# Reshaping an antibody's loops against a ParA family protein

A tyrosine on a helix, offering both a ring to lean on and a hydroxyl for hydrogen bonds, is the landmark of this binding site. It belongs to the target, a ParA family protein from Bacteroidota, and its neighbors include a glutamate and a stretch rich in proline and isoleucine. The binder was an antibody Fv, made of a heavy and a light variable domain.

Target sequence: MKTIIAIKNSGNKGKTEIARKLANLLVEVHSDFKPIYPIPFNILKETDFSIVLKIDEKIVGIESQGDPGTNLKTRLETLILEYNCDLIICTCRSRGETVRSISAIANLHKFQTIWDSTYESKICHEEINKLKAEHLYDLMKKLKLT

Starting antibody: VH: QVQLQESGPGLVKPSETLSLTCTVSGGSISSSNNLWGWIRQPPGKGLEWIGSINSSGFTRYNPSLKSRVTISVDTSKNQFSLKMNSMTAADTAVYYCARYNLTVDESRGNTQTIKEAYWGQGTLVTVSS VL: QSALTQPPSVSGAPGQRVAISCTGSSANIGAGNYVHWYQQLPRTAPKLLIYGSSNRPSGVPDRFSGSQSGTSASLVITGLQPEDEADYFCQSGSFFGPPSVFGTGTKVTVL

Every structure and effect on binding described here came from a prediction model, not from a laboratory experiment. Numbering runs sequentially along each chain, and antibody residues are marked heavy or light.

At the start, the landmark tyrosine, target Y83, touched both heavy F58 and light F96. Heavy R60 formed a salt bridge with target E82, while the heavy-chain loops gathered around target P35 through P40. Each round changed the best design so far, called the parent sequence.

## Round 1: heavy S32Y

In terms of predicted binding, heavy S32Y was a step backward from the parent sequence. The serine, in CDR-H1, had rested against target P40. The tyrosine variant could not be placed reliably on the target, so its contacts were unknown. A large ring may simply have been too much for the space beside the proline, and the serine stayed.

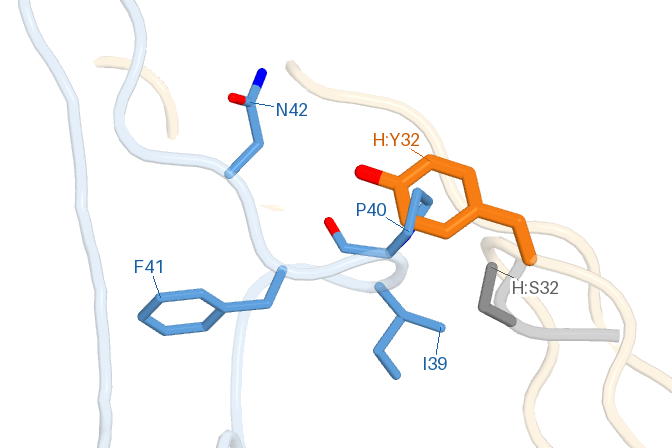
Heavy S32Y laid onto the earlier design's pose near target I39, P40, F41 and N42, with the old side chain in gray, the new one in orange and target residues in blue. Only one of the repeated predictions is pictured each time, with dashes for its possible hydrogen bonds; a bond that most other predictions lack is treated as absent in the text.

## Round 2: heavy F58A, heavy L102Y and light F96P

With heavy F58A, heavy L102Y and light F96P made together, the parent sequence was predicted to be the better binder by far. Heavy F58 in CDR-H2 had lain against target I36 and Y83, and heavy L102 in CDR-H3 against target I39. Light F96 in CDR-L3 had nestled among target Y37, S50, R75, T78, L79 and Y83, its backbone hydrogen-bonded to that last tyrosine.

No dependable structure of the complex emerged. Alanine removes a ring, tyrosine adds bulk and proline constrains the backbone, so any of them could have done harm. None was kept.

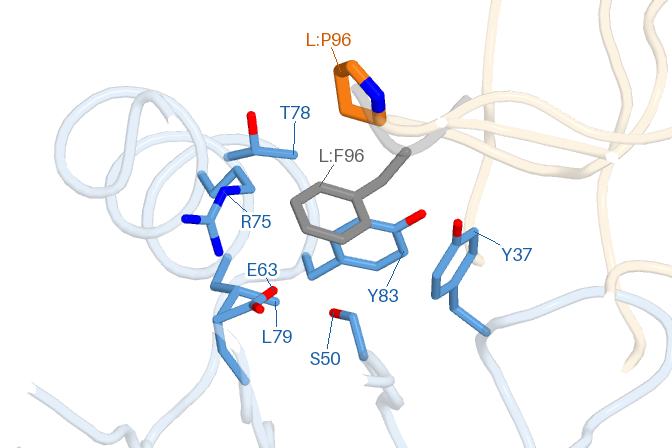
Light F96P among target Y37, S50, R75, T78, L79 and Y83.

## Round 3: heavy F58L

The sequence containing heavy F58L was computed to bind the target far more loosely. Where the phenylalanine had met target I36 and Y83, the leucine version yielded no trustworthy arrangement to inspect. Since leucine is also hydrophobic, greasiness alone was apparently not enough, and the reach or flat face of the ring probably mattered. Heavy F58 remained.

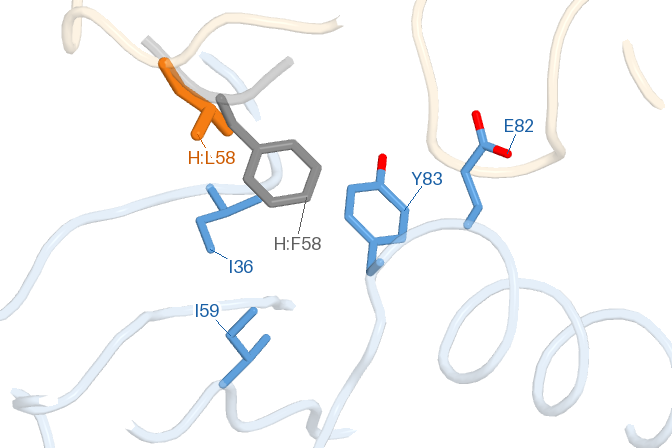
Heavy F58L beside target I36, I59, E82 and Y83.

## Round 4: light F96M

When light F96M was introduced into the parent sequence, predicted binding improved. Methionine kept the contacts with target Y37, S50, L79 and Y83, along with the backbone hydrogen bond to Y83, but gave up target R75 and T78. Elsewhere, heavy R60 gained a hydrogen bond to target Y83.

A slender, flexible side chain may have fitted this partly hydrophobic hollow more comfortably than a rigid ring, even while touching less of it. The change was carried forward.

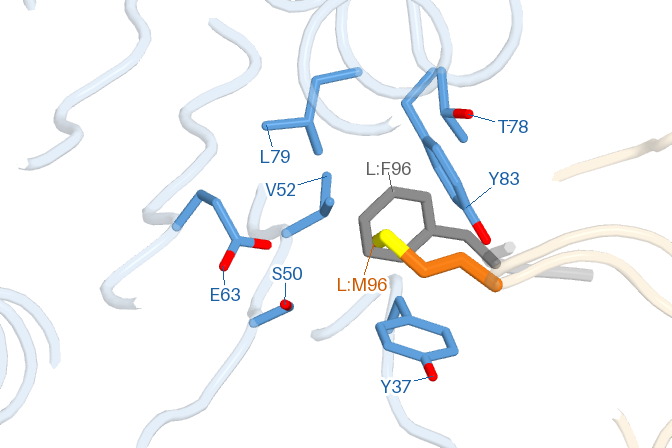
Light F96M surrounded by target Y37, S50, T78, L79 and Y83.

## Round 5: heavy S56Y

The antibody with heavy S56Y was expected to bind more avidly than the parent sequence. This CDR-H2 serine had made a hydrogen bond to the backbone of target P35. Tyrosine instead lay across target P35, I36 and I39 and hydrogen-bonded to the backbone of target F41, although heavy L102 lost its contact with target I39.

Aromatic rings sit well against proline and isoleucine, and covering that nonpolar surface plausibly explained the gain. Heavy Y56 joined the parent sequence.

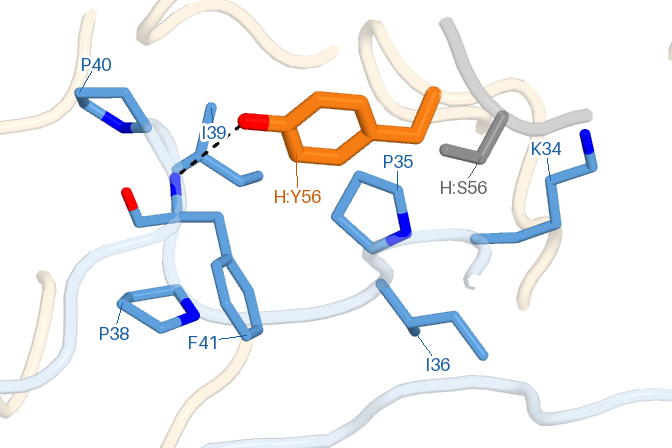
Heavy S56Y alongside target K34, P35, I36, I39 and F41.

## Round 6: heavy E106S

Bearing heavy E106S, the antibody was modelled as binding less strongly. The glutamate, in CDR-H3, had only grazed target L44 and T47, and serine made no lasting contact. The other losses appeared in CDR-H2: heavy N54 lost its hydrogen bond to the backbone of target I36, and heavy Y56 let go of target I36 and F41.

The local contacts did not explain this result, though an indirect effect on loop position was possible. The glutamate was retained.

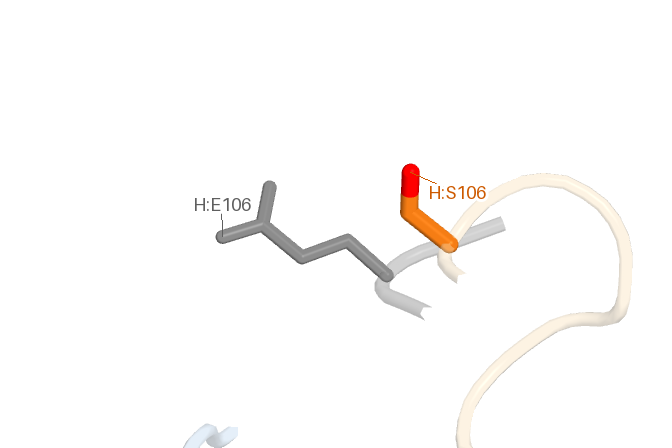
Heavy E106S, with the old binder laid onto the new pose and no target residue close enough to be drawn.

## Round 7: heavy Y56L, light F95W and light M96R

For predicted binding, the combination of heavy Y56L, light F95W and light M96R was a large step backward. In the parent sequence, heavy Y56 had covered target P35, I36 and I39, light F95 had leaned on target R75, and light M96 had occupied the hollow by target Y37, L79 and Y83.

The variant had no convincing placement. Putting a charged arginine in that hollow, near target R75, was a reasonable suspect, but the changes were not separated and all were discarded.

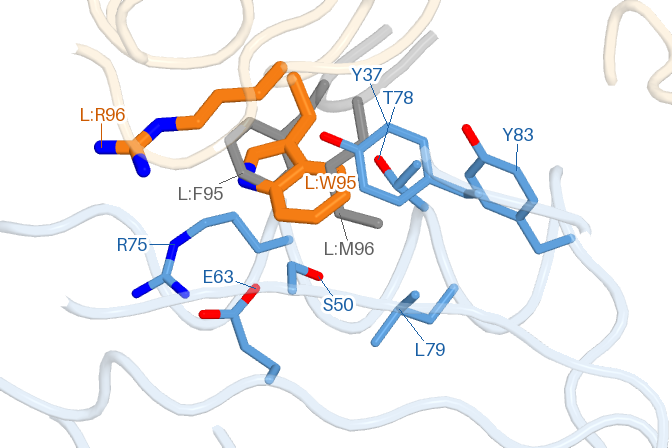
Light M96R and light F95W with target Y37, E63, R75, T78, L79 and Y83.

## Round 8: heavy R60Y

With heavy R60Y in place, the parent sequence was roughly matched as a predicted binder. This CDR-H2 position traded its contact and salt bridge with target E82 for packing and a hydrogen bond with target Y83. Heavy L102 regained target I39 as heavy Y56 lost it.

The even trade suggested that the salt bridge was replaceable, as charge pairs exposed to water often are. With no advantage to the tyrosine, the arginine stayed.

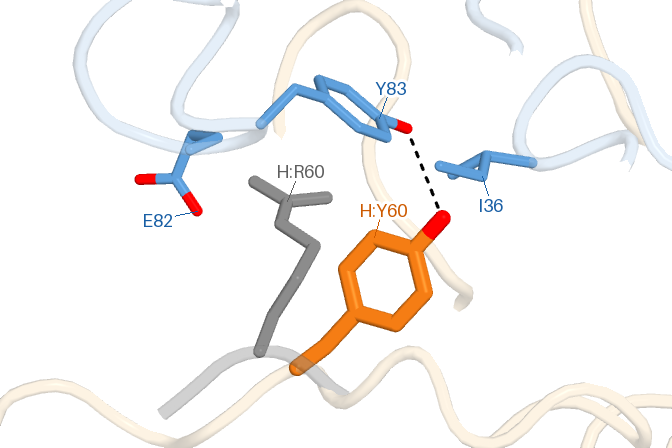
Heavy R60Y next to target I36, E82 and Y83.

## Round 9: heavy S32N, R60Q and G109R

The sequence containing heavy S32N, R60Q and G109R was predicted to bind more tightly. Heavy N32 only brushed target I39, remaining as peripheral as the serine had become. Heavy Q60 replaced the salt bridge with a hydrogen bond to the backbone of target E82. In CDR-H3, where glycine had skimmed target D48, F49 and S50, heavy R109 made a hydrogen bond to target S50 and a salt bridge with target E63, but also approached the positive charge of target R75.

The surroundings shifted too. Heavy N33 met target P40, heavy L102 met target I39, and the light F95 backbone bonded to target T78. Heavy N54 lost target I36 and I39, and heavy Y56 lost target I36. No single change could take the credit, and all three went forward.

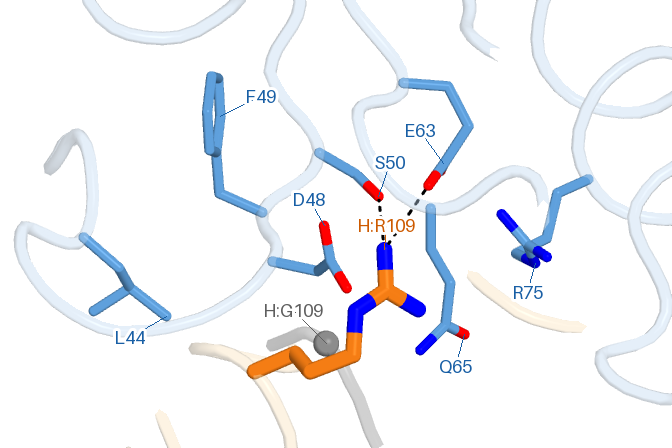
Heavy G109R near target D48, F49, S50, E63 and R75.

## Round 10: heavy Q60L

When heavy Q60L entered the parent sequence, computed binding declined. Leucine rested on target Y83, but its side chain could not replace glutamine's hydrogen bond to the backbone of target E82. Among other shifts, light M96 moved from target R75 to L79 and Y83, heavy Y56 lost target I39, and light F95 lost its bond to target T78.

Arginine, tyrosine and glutamine can all donate hydrogen bonds, so the missing polar group was a plausible cause. Leucine was not adopted.

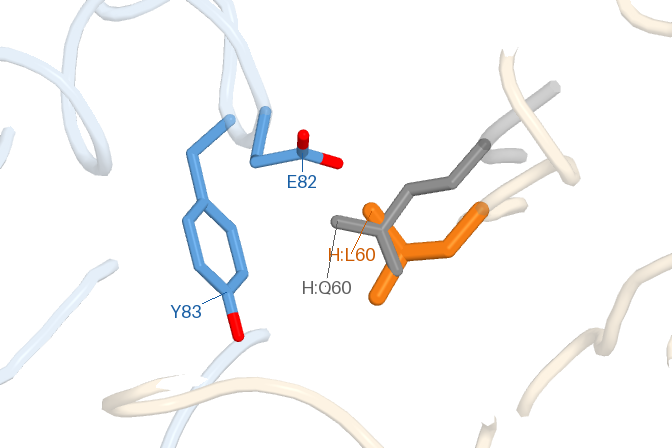
Heavy Q60L beside target E82 and Y83.

## Round 11: heavy Q60W

The antibody with heavy Q60W was predicted to bind more avidly than the parent sequence. Tryptophan gave up the bond to the backbone of target E82, spanned target I36, I39 and Y83, and hydrogen-bonded to Y83. Heavy N54 gained a bond to the backbone of target P35, heavy Q112 met target P38, and light F95 met target T74. In exchange, heavy Y56 left target I39, and the backbone bonds from heavy Q112 to target Y37 and from light F95 to target T78 disappeared.

The indole ring seemed to combine a hydrogen bond donor, which leucine lacked, with a reach to the isoleucines that tyrosine had not shown. Heavy W60 was carried forward.

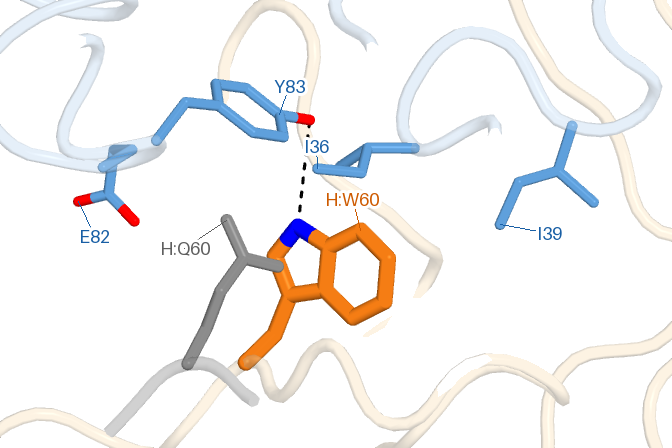
Heavy Q60W with target I36, I39, E82 and Y83.

## Round 12: heavy R109G

Bearing heavy R109G, a return to the original glycine, the antibody bound with about the same predicted strength. The hydrogen bond to target S50 and the salt bridge with target E63 vanished, leaving a faint touch on target L44.

Repulsion from target R75 and the cost of stripping water from arginine may have cancelled those attractions. This cast doubt on the arginine's part in round 9, although heavy position 60 had changed since then. The parent sequence kept heavy R109.

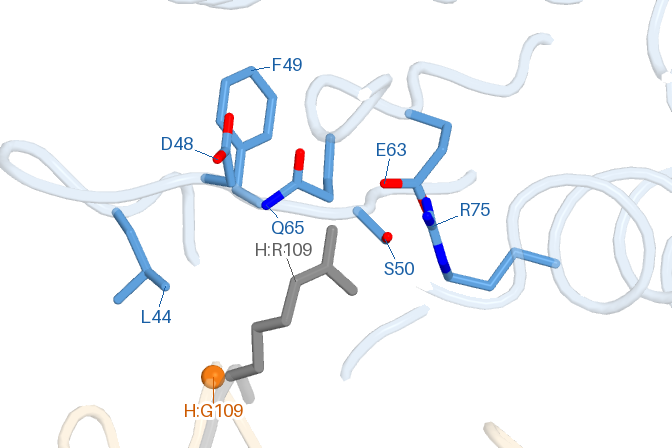
Heavy R109G near target L44, S50, E63 and R75.

## Round 13: heavy L102G

In terms of modelled binding, heavy L102G was neither a clear gain nor a clear loss. Leucine had pressed against target I39, whereas glycine scarcely reached target I39 and P40. Heavy L35 and Q112 picked up contact with target I39, and heavy V104 moved from target P38 to N42. Heavy N33 lost target P40, and heavy E106 lost a hydrogen bond to target N42.

Neighbors apparently covered for the missing side chain. The leucine stayed in place.

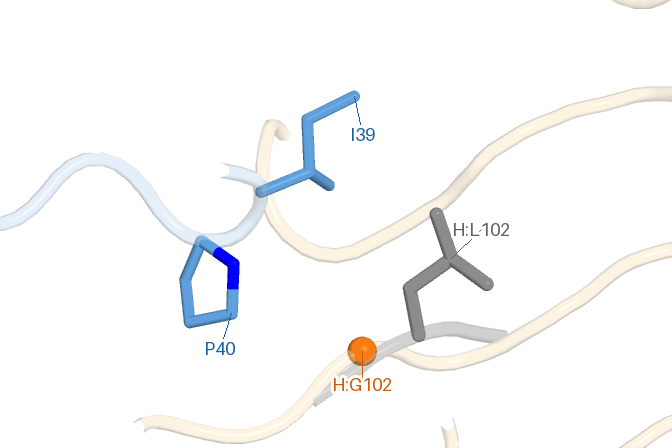
Heavy L102G facing target I39 and P40.

## Round 14: heavy L102R

Once heavy L102R was made, the parent sequence was predicted to be much the better binder. Leucine's partner had been target I39, and the arginine variant gave no reliable complex to compare. Given that glycine was tolerated, losing leucine was unlikely to be the problem. More probably, a long, charged side chain did not suit this nonpolar spot. The change was dropped.

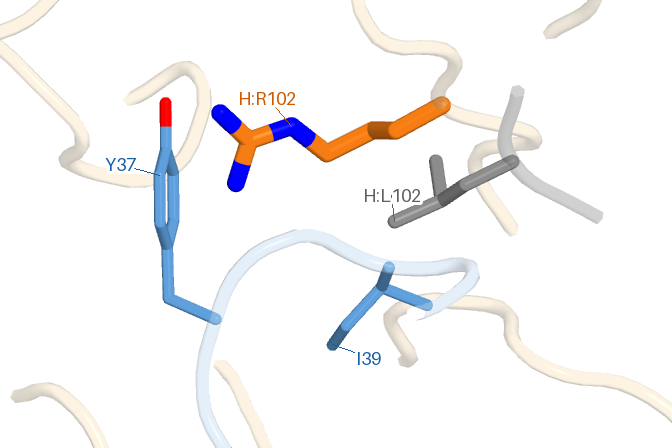
Heavy L102R near target Y37 and I39.

## Round 15: heavy Y56L

The sequence containing heavy Y56L, this time as a lone change, was computed to bind more loosely. Tyrosine had by now settled against target K34 and P35, while leucine touched target K34 and I36. Heavy N54 lost its hydrogen bond to the backbone of target P35, heavy W60 lost its bond to target Y83, and heavy N33 left target P40.

New contacts from heavy T111, light F95 and light M96 evidently did not compensate. The ring against proline may have helped hold CDR-H2 in position, and the tyrosine was kept.

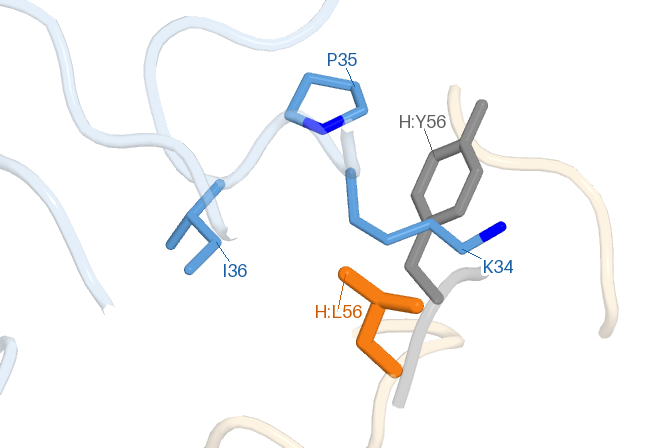
Heavy Y56L beside target K34, P35 and I36.

## The final design: heavy S32N, S56Y, R60W and G109R with light F96M

The best design was the one reached in round 11. It was predicted to bind far better than the starting antibody, and its interface was modelled with confidence.

Final sequence: VH: QVQLQESGPGLVKPSETLSLTCTVSGGSISSNNNLWGWIRQPPGKGLEWIGSINSYGFTWYNPSLKSRVTISVDTSKNQFSLKMNSMTAADTAVYYCARYNLTVDESRRNTQTIKEAYWGQGTLVTVSS VL: QSALTQPPSVSGAPGQRVAISCTGSSANIGAGNYVHWYQQLPRTAPKLLIYGSSNRPSGVPDRFSGSQSGTSASLVITGLQPEDEADYFCQSGSFMGPPSVFGTGTKVTVL

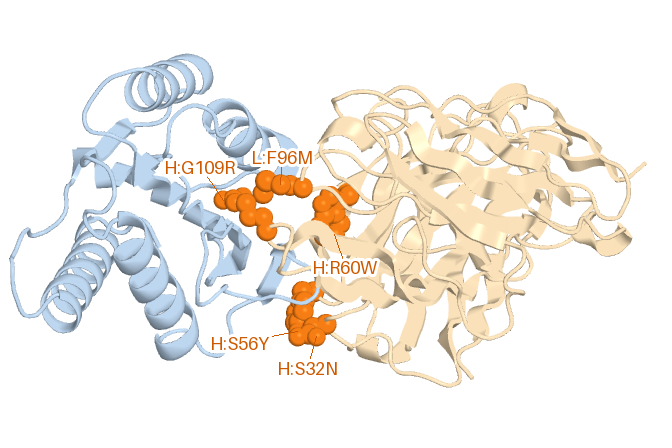
The whole final complex, with the target in pale blue, the antibody in pale orange and the side chains that differ from the start as orange spheres.

## What this target wants from a binder

The predictions favored an aromatic CDR-H2 spread between target Y83 and the stretch from target K34 to I39. That meant tyrosine at heavy 56 against target K34 and P35, phenylalanine at heavy 58 against target I36 and Y83, and tryptophan at heavy 60, reaching the isoleucines while hydrogen-bonding to target Y83. Leucine fared worse at each of these positions.

At light 96, flexible methionine was preferred to phenylalanine, with the backbone bond to target Y83 preserved and light F95 resting on target T74 and R75. CDR-H3 followed the target from Y37 to L44, where heavy N110 and Q112 made backbone-directed hydrogen bonds but were never varied. Glutamate was favored over serine at heavy 106, for unclear reasons, while heavy 102 and 109 each tolerated glycine.

By these predictions, the things to avoid were arginine at heavy 102, tyrosine at heavy 32 and the loss of any of those CDR-H2 rings. Proline and arginine at light 96 were suspect, though tried only alongside other changes. Salt bridges to target E82 and E63 appeared dispensable, and the models leaned instead toward well-fitted nonpolar contact, supported by hydrogen bonds, around target I36, I39 and Y83.